# Fitting a nanobody to a Streptomyces DUF4232 protein

An arginine stands out from one strand of the target, a DUF4232 domain-containing protein from Streptomyces, offering both a positive charge and a long stem to pack against. The site around it is largely strands, bordered by loops and a short helical stretch. Every structure and binding outcome here comes from computation, and none has been measured.

Target: MSLTSSAFRRGHRVAAASLIAATALAVTAGTASAQSGSAPQPASATCAAKDLGLRLGDSDPGAGNIRYPLVFTNKGKNTCSLRGFPGVSLLAGDGQKIGAPATREGAAGQTVELAPGKSAHATLRTINEGLNDTPCWTTGKIVHVYAPNSKDAMTLRTQGLRVCGGVFTVSAVTPGTEG

Starting nanobody: QVQLQESGGGLVQAGGSLRLSCAASGNISSLWVMGWYRQAPGKERELVASIINVGITNYADSVKGRFTISRDNAKNTVYLQMNSLKPEDTAVYYCAAGDGSNPFTVNNNEDDYDYWGQGTQVTVSS

Predicted complex (target, then binder):
Amino acid sequence: MSLTSSAFRRGHRVAAASLIAATALAVTAGTASAQSGSAPQPASATCAAKDLGLRLGDSDPGAGNIRYPLVFTNKGKNTCSLRGFPGVSLLAGDGQKIGAPATREGAAGQTVELAPGKSAHATLRTINEGLNDTPCWTTGKIVHVYAPNSKDAMTLRTQGLRVCGGVFTVSAVTPGTEG
Amino acid sequence: QVQLQESGGGLVQAGGSLRLSCAASGNISSLWVMGWYRQAPGKERELVASIINVGITNYADSVKGRFTISRDNAKNTVYLQMNSLKPEDTAVYYCAAGDGSNPFTVNNNEDDYDYWGQGTQVTVSS
């Protein structure tokens, strides 16, 4: 008598994980709460150096001054903000420091919100050669920049930026590419 | 007009080290920035490290303290020393270079890099 119907292997049983559905009594009080007034909007994060483009605009001479817009552009996907003064130094083509960093000039300004693709600028200023007795520095070939409140440097090559008269200043950022 | 050739990739155990090299050839007299990007399967390509011709560097946060970029301007070669490798570092590593005709800086922006290598595989086994 072959009564070996032990072909029922354990693996043949679908242990239906009949999890006893815990009867979730959905007490659906309409907790779609109307927003109770306007929540404060979160401030935009400070623009990270990795999300910023940088360029030095053309010189703008006038009244014995030479000004350059230092333009920051949000290249990222999210709105971010800038406020205050960038840090700016000049380097020679071999990377040697030229003179001192730019000194701050003017008011600290307001926070600038930058949607993707929007720009803010700071103004670099020097003076014409010969307006005082202080000679010009060696011509800068590299501009070394910290965006306002950033510890991550940005650098760019320039055809030449020559500081004269010991005057090298930078403004706080304002909206747009020129001021 | 610039060719980039990577070398030094391979298989390494976690905790190990590799050194990548990338040699530039062609019309190379104006190269400004060189760097390394990586792309893991199913991920976007990301900056690893970059260096300009005067030795200023930038690193991704995920590799700071473990990776070192260096550059030999006479040979137009960039190196990436990768220490304390983790399985998460497994990727194709691409050398990239820019000649400075763009106004952008050495940072995380791919738009600053005009030339790209073919890539070299780095695999870190656990």

Numbering runs sequentially along each chain, with no antibody scheme. The arginine is target R157. At the start, the binder's W32 in CDR1 rests against it and target I142, while V54 in CDR2 meets target D94, G95 and I142. CDR3 stretches from target R157 across to target K50. Each candidate is built on the best design so far, the template, and compared with it.

## 1. S30Y/I52N/I56N

S30Y/I52N/I56N renders the binder far less potent in the prediction. In the template, S30 in CDR1 grazes target R157, while I52 and I56 in CDR2 lie lightly against target T155. The candidate has no reliable pose. Making both isoleucines polar may spoil a hydrophobic surface, but their effects cannot be separated from the tyrosine's.

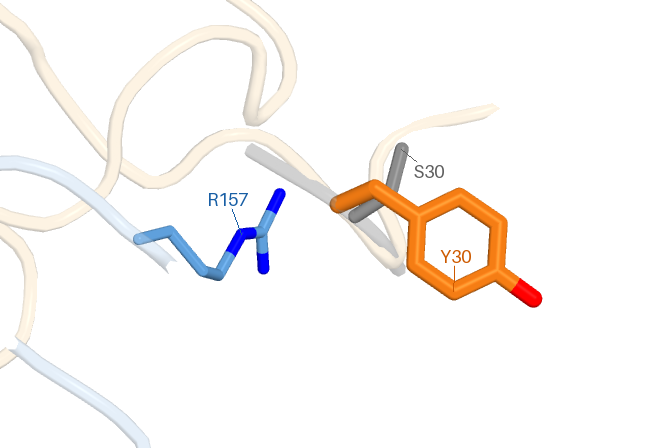
S30Y near target R157, overlaid on the template's pose, with the old side chain gray, the new one orange and the target's residues blue. Only one of the repeated predictions is pictured each time, with dashes for its possible hydrogen bonds; the description keeps to bonds found in a majority of the models.

## 2. I56P

With I56P, the binder is predicted to bind far more weakly than the template. This CDR2 isoleucine only brushes target L91, H144 and T155, yet the proline version cannot be placed with confidence. Such light contacts hardly explain the loss, so I suspect that proline, with its restricted backbone and missing amide hydrogen, distorts the loop.

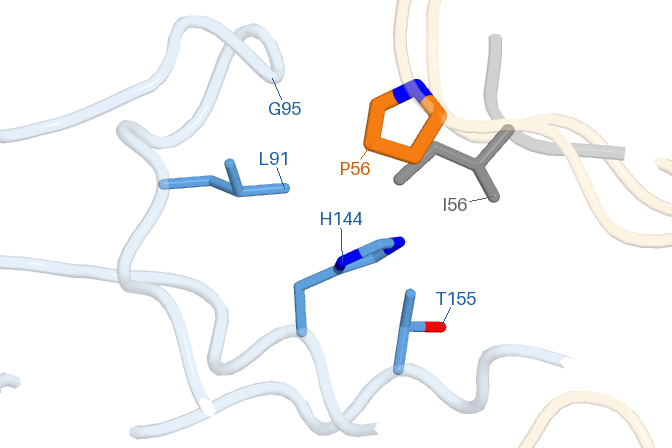
I56P with target L91, G95, H144 and T155.

## 3. I52L/P103R/N109P

The I52L/P103R/N109P change badly hurts predicted binding. The original contacts are all marginal: I52 with target T155 and, in CDR3, P103 with target L54 and L156 and N109 with target K75. No convincing complex emerges afterward. Removing one proline and adding another could reshape CDR3, and arginine may be unwelcome beside target R55.

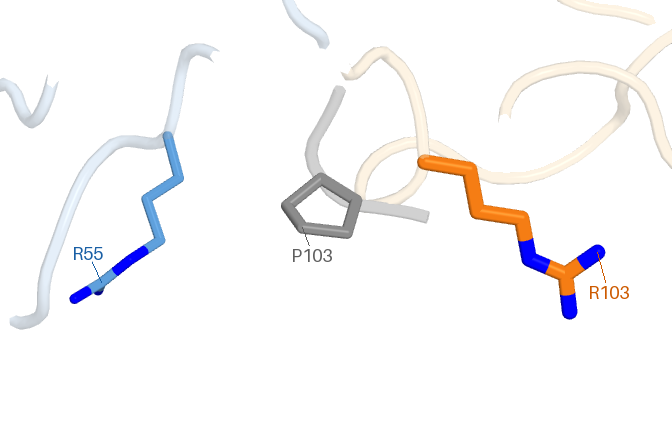
P103R near target R55, overlaid on the template's pose.

## 4. S30E/G100R/F104L

The S30E/G100R/F104L variant is expected to keep about the template's affinity, and it is not carried forward. E30 makes no lasting contact where serine grazed target R157. In CDR3, R100 turns glycine's faint touch on that arginine into packing and a backbone hydrogen bond, at the price of bringing like charges together. L104 leans on target R55, whereas F104 lay on target G53.

The pose also shifts. Binder I56 settles against target H144, and binder K64 pairs with target D152, although binder D61 approaches the same acid. The gains and penalties plausibly cancel.

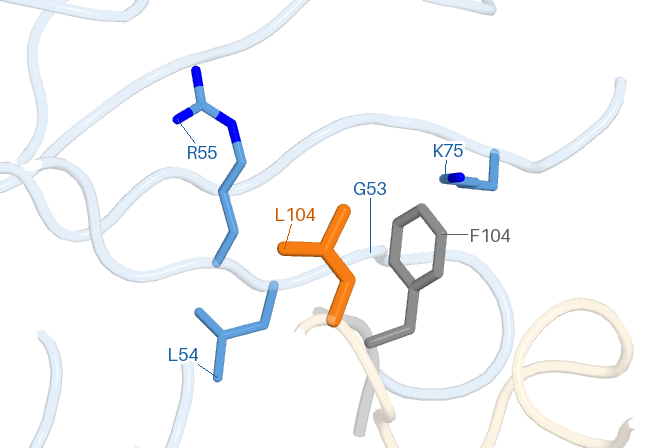
F104L with target G53, L54, R55 and K75.

## 5. V54M

Predicted binding after V54M is sharply reduced. The CDR2 valine nestles between target I142 and the loop carrying target D94 and G95, and with methionine there is no dependable pose. A compact, branched side chain probably suits this spot better than a long, flexible one.

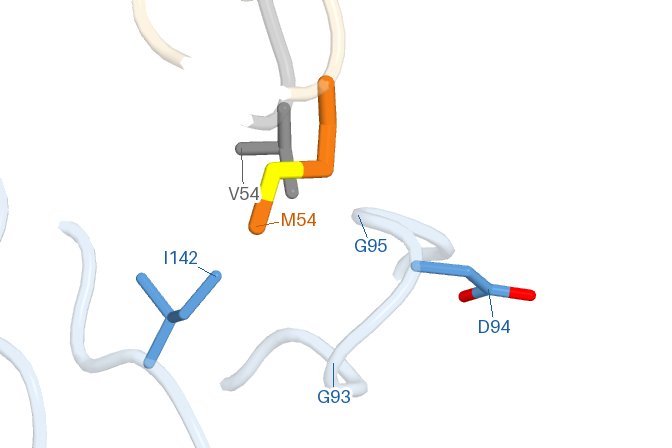
V54M with target G93, D94, G95 and I142.

## 6. V54N

V54N makes the modelled binder much less potent. Valine's fit against target D94, G95 and I142 gives way to an uncertain placement. Asparagine is close to valine in size but polar, so together with methionine it suggests that the position needs both compactness and a nonpolar surface.

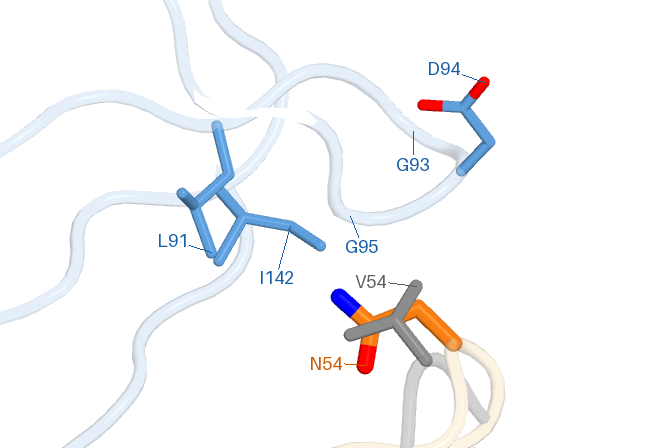
V54N with target L91, G93, D94, G95 and I142.

## 7. W32G

The W32G candidate is computed to bind far more weakly than the template. Glycine removes the whole CDR1 ring that covered target I142 and the stem of target R157, and the complex becomes ill defined. Lost packing is the likely cause, perhaps compounded by a floppier loop.

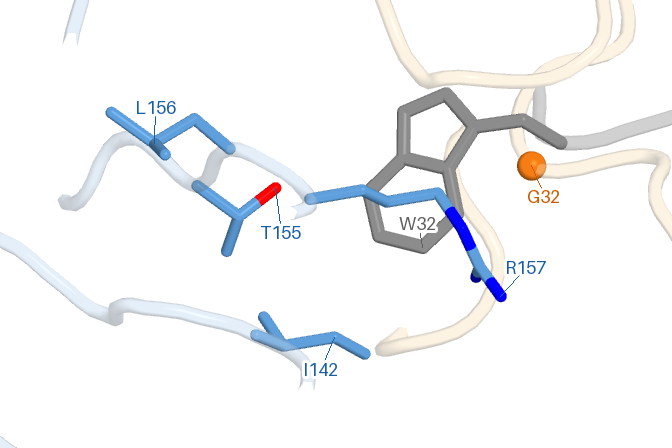
W32G with target I142, T155, L156 and R157.

## 8. T105W

The T105W substitution helps predicted binding, and this candidate becomes the template. In CDR3, threonine sat against target M154 and T155, whereas tryptophan lies on target G53 and K75. A glycine and a lysine's stem can make a good bed for a flat ring.

Some of the benefit may arise elsewhere. Binder N58 gains a hydrogen bond to the backbone of target A153, and binder K64 forms a salt bridge with target D152, though binder D61 also comes near that acid.

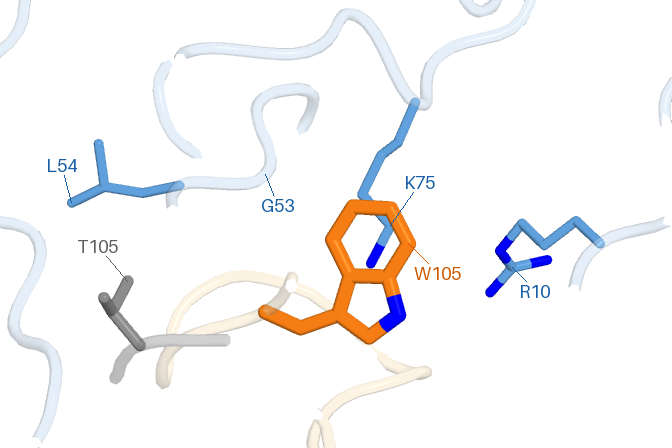
T105W with target R10, G53, L54 and K75, the earlier binder overlaid on the new pose.

## 9. I52V/W105L/D112E

The I52V/W105L/D112E variant is expected to lose a great deal of affinity. It trims I52, which rests on target T155, removes the ring lying on target G53 and K75, and lengthens a CDR3 acid that just reaches target K75. No trustworthy pose remains. Reduced packing is a reasonable guess, with no single substitution to blame.

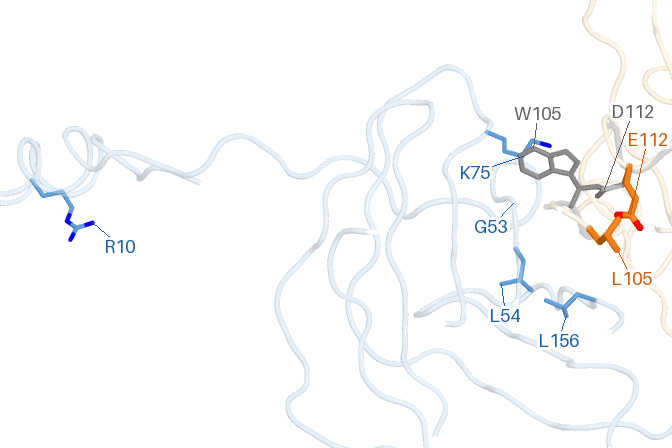
W105L and D112E with target R10, G53, L54, K75 and L156.

## 10. S30D

Predicted binding after S30D is improved, and the aspartate joins W105 in the template. Serine's glancing contact with target R157 becomes a salt bridge. Binder D99 regains its backbone hydrogen bond to that arginine and W105 reaches target T73, while binder N58 loses its bond and binder V106 leaves target L54 and M154.

Charge pairing is the natural explanation. Geometry may matter too, since the glutamate in candidate 4 made no such bridge, albeit among different neighbors.

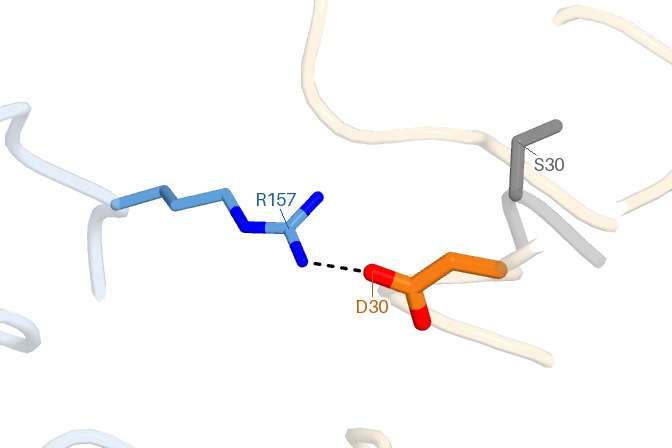
S30D with target R157.

## 11. G100M/F104W/N109Y

G100M/F104W/N109Y leaves the binder far less potent by prediction. In the template, G100 skims target R157, F104 skims target L54 and R55, and N109 presses on target K75. Every replacement is larger, and the added bulk may crowd CDR3, but the pose is too uncertain to show where.

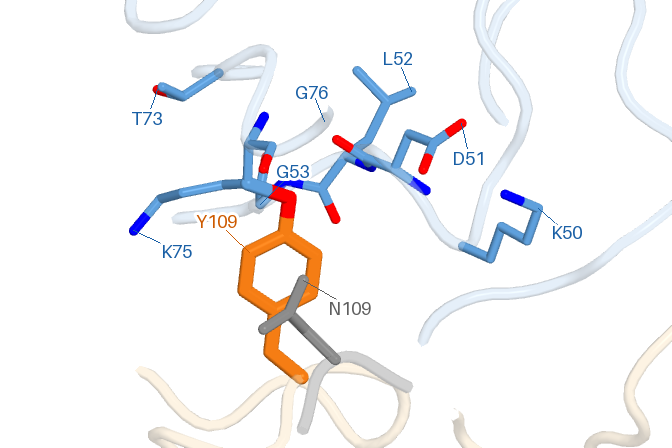
N109Y with target K50, D51, L52, G53, T73, K75 and G76.

## 12. F104Y/N107Y/N109R

With F104Y/N107Y/N109R, the binder is modelled as binding much more weakly than the template. Beforehand, F104 is loosely against target L54 and R55, N107 meets target M154, and N109 meets target K75. Afterward no placement is convincing. An arginine beside that lysine could be repelled, and Y107 may be too large, though neither idea is tested alone.

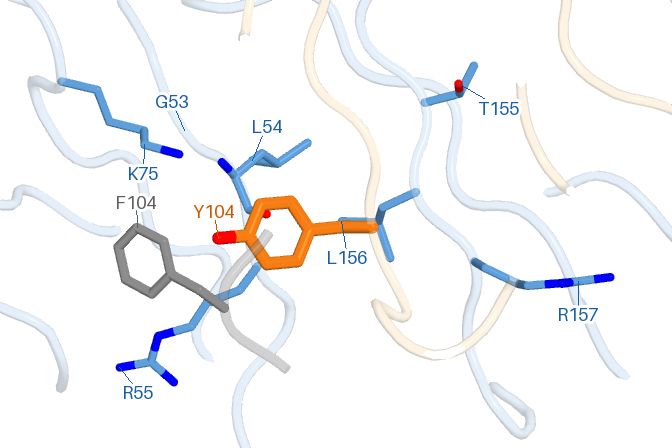
F104Y near target residues including L54, R55 and R157, overlaid on the template's pose.

## 13. V54W/D99Q/W105E

The V54W/D99Q/W105E change severely hurts computed binding. It alters the valine beside target G95 and I142, the CDR3 residue hydrogen-bonded to target R157, and the ring spread over target G53, L54, R55 and T73. The new contacts cannot be read reliably. Given the earlier substitutions at binder position 54, I suspect the bulky tryptophan there.

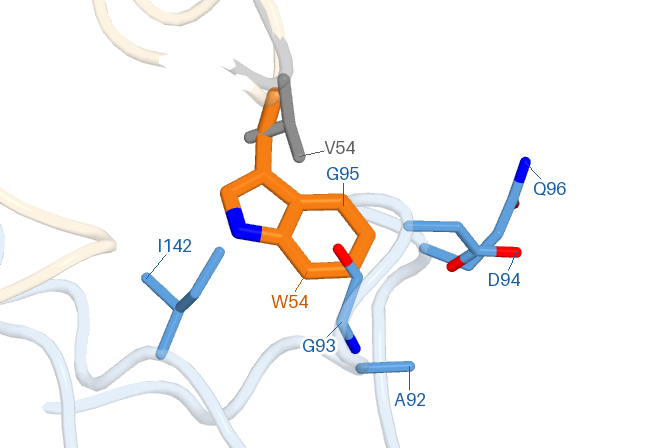
V54W near target A92 through Q96 and I142, overlaid on the template's pose.

## 14. W32F/P103E/F104Y

The W32F/P103E/F104Y variant is predicted to gain affinity, and all three substitutions enter the template. F32 keeps tryptophan's contacts with target I142, L156 and R157, giving up target T155. Where P103 had no persistent partner, E103 lies along target R55 and forms a salt bridge with it. Y104, like phenylalanine, makes only light contact. Elsewhere, binder N108 settles on target K50, while W105 leaves target G53 and T73.

The new charge pair is an appealing explanation, but the substitutions share the credit.

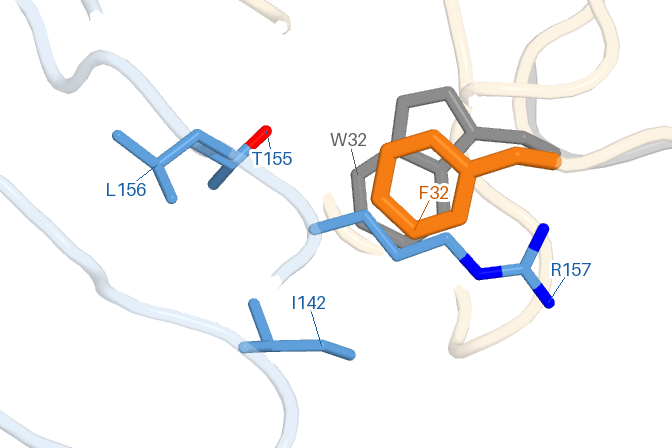
W32F with target I142, T155, L156 and R157.

## 15. I52L

Computed binding after I52L is greatly reduced. Isoleucine touches target I142 and T155, whereas leucine keeps only the threonine, and binder I56 loses its own contact with target T155. That is a modest structural change for so large a drop. Branching close to the backbone may help seat CDR2, though the contacts explain the result only partly.

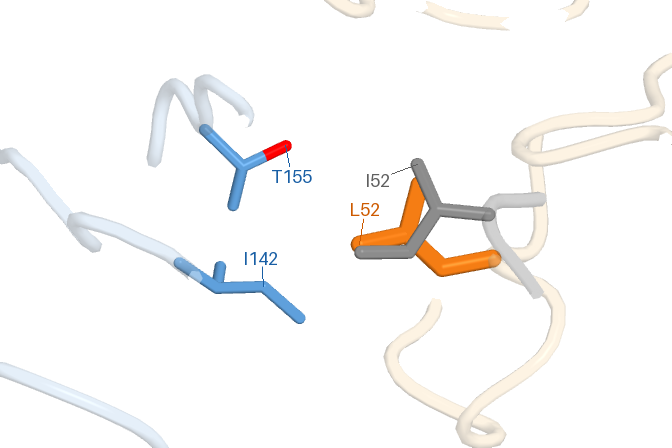
I52L with target I142 and T155.

## 16. G98D/D99T/W105E

G98D/D99T/W105E renders the binder more potent in the prediction, and it becomes the template. In CDR3, D98 has no regular target partner, just as glycine had none, and T99 preserves the backbone hydrogen bond to target R157. E105 retains tryptophan's main-chain pairing with target L54 and adds packing against target L54, M154 and T155.

Binder E103 now pairs with the backbone of target L56 and hydrogen-bonds to target T158, although I52 loses target T155 and the bridge from binder K64 to target D152 breaks. CDR3 seems better seated along the target's strands. W105E also appeared in candidate 13, so a group's result need not describe each member.

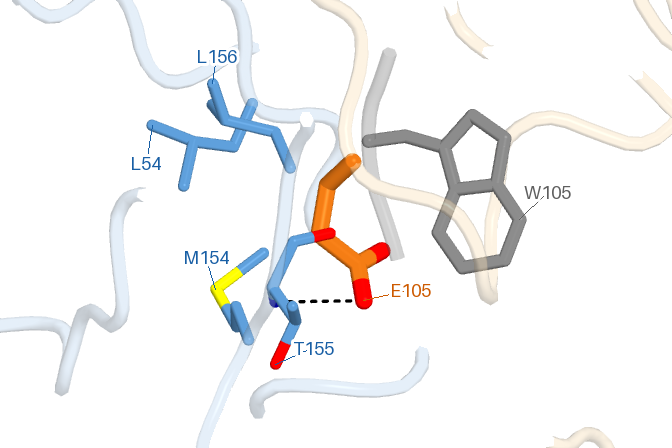
W105E with target L54, M154, T155 and L156.

## 17. L31F/N107V/N109Y

The L31F/N107V/N109Y candidate is predicted to bind far more weakly than the template. Binder positions 31 in CDR1 and 107 in CDR3 make no sustained contact before or after. Y109 turns a faint touch on target K75 into packing and a hydrogen bond to its backbone. Binder D112 forms a salt bridge with the same lysine, and I52 recovers target T155.

Binder E103, however, loses its hold on target L56 and T158. The gains at one end of CDR3 may come at the expense of more valuable contacts in its middle.

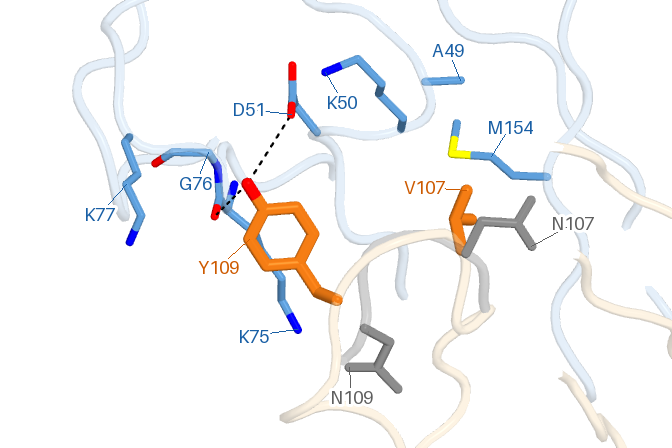
N109Y and N107V near target residues including K50, K75 and M154, the earlier binder overlaid on the new pose.

## What the target favors

Candidate 16 is the best overall, with predicted binding far better than the start and a confidently modelled interface. It carries S30D/W32F/G98D/D99T/P103E/F104Y/T105E.

Final nanobody: QVQLQESGGGLVQAGGSLRLSCAASGNISDLFVMGWYRQAPGKERELVASIINVGITNYADSVKGRFTISRDNAKNTVYLQMNSLKPEDTAVYYCAADTGSNEYEVNNNEDDYDYWGQGTQVTVSS

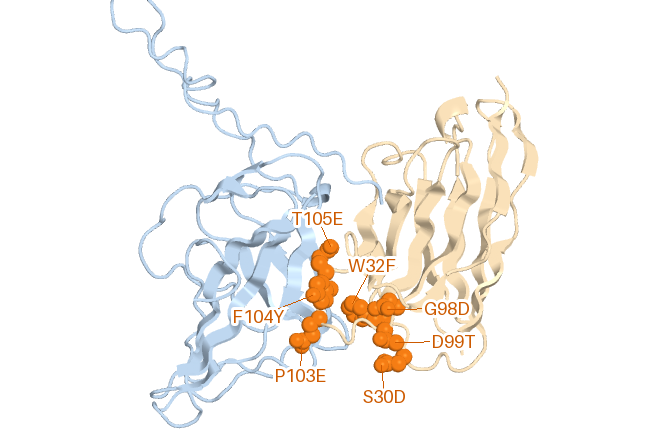
The final complex, with the target pale blue, the binder pale orange and side chains that differ from the start as orange spheres.

The predictions favor a binder that surrounds target R157, using aspartate at 30 for its charge, an aromatic ring at 32 for packing there and on target I142, and a backbone hydrogen bond from 99. In CDR2 they favor keeping the branched, nonpolar I52, V54 and I56.

They also favor a CDR3 that pairs its main chain with the target's strands: E103 with target L56, E105 with target L54, and V106 with target T155. Glutamate suits position 103, though in the final model its polar partners include target T158 and Q159, and it is Y104 that rests on target R55. Position 105 accepts tryptophan or glutamate, depending on context. Farther along, binder N108 hydrogen-bonds to the backbone of target A49, K50 and L52, and the binder's framework E44 forms a salt bridge with target K77.

The predictions disfavor stripping the ring from binder position 32, longer or polar residues at 54, leucine at 52 and proline at 56. Every candidate that replaces binder N109 also fares badly, though always alongside other substitutions. Extra contacts near target K75 appear a poor trade if CDR3 loses its backbone pairing.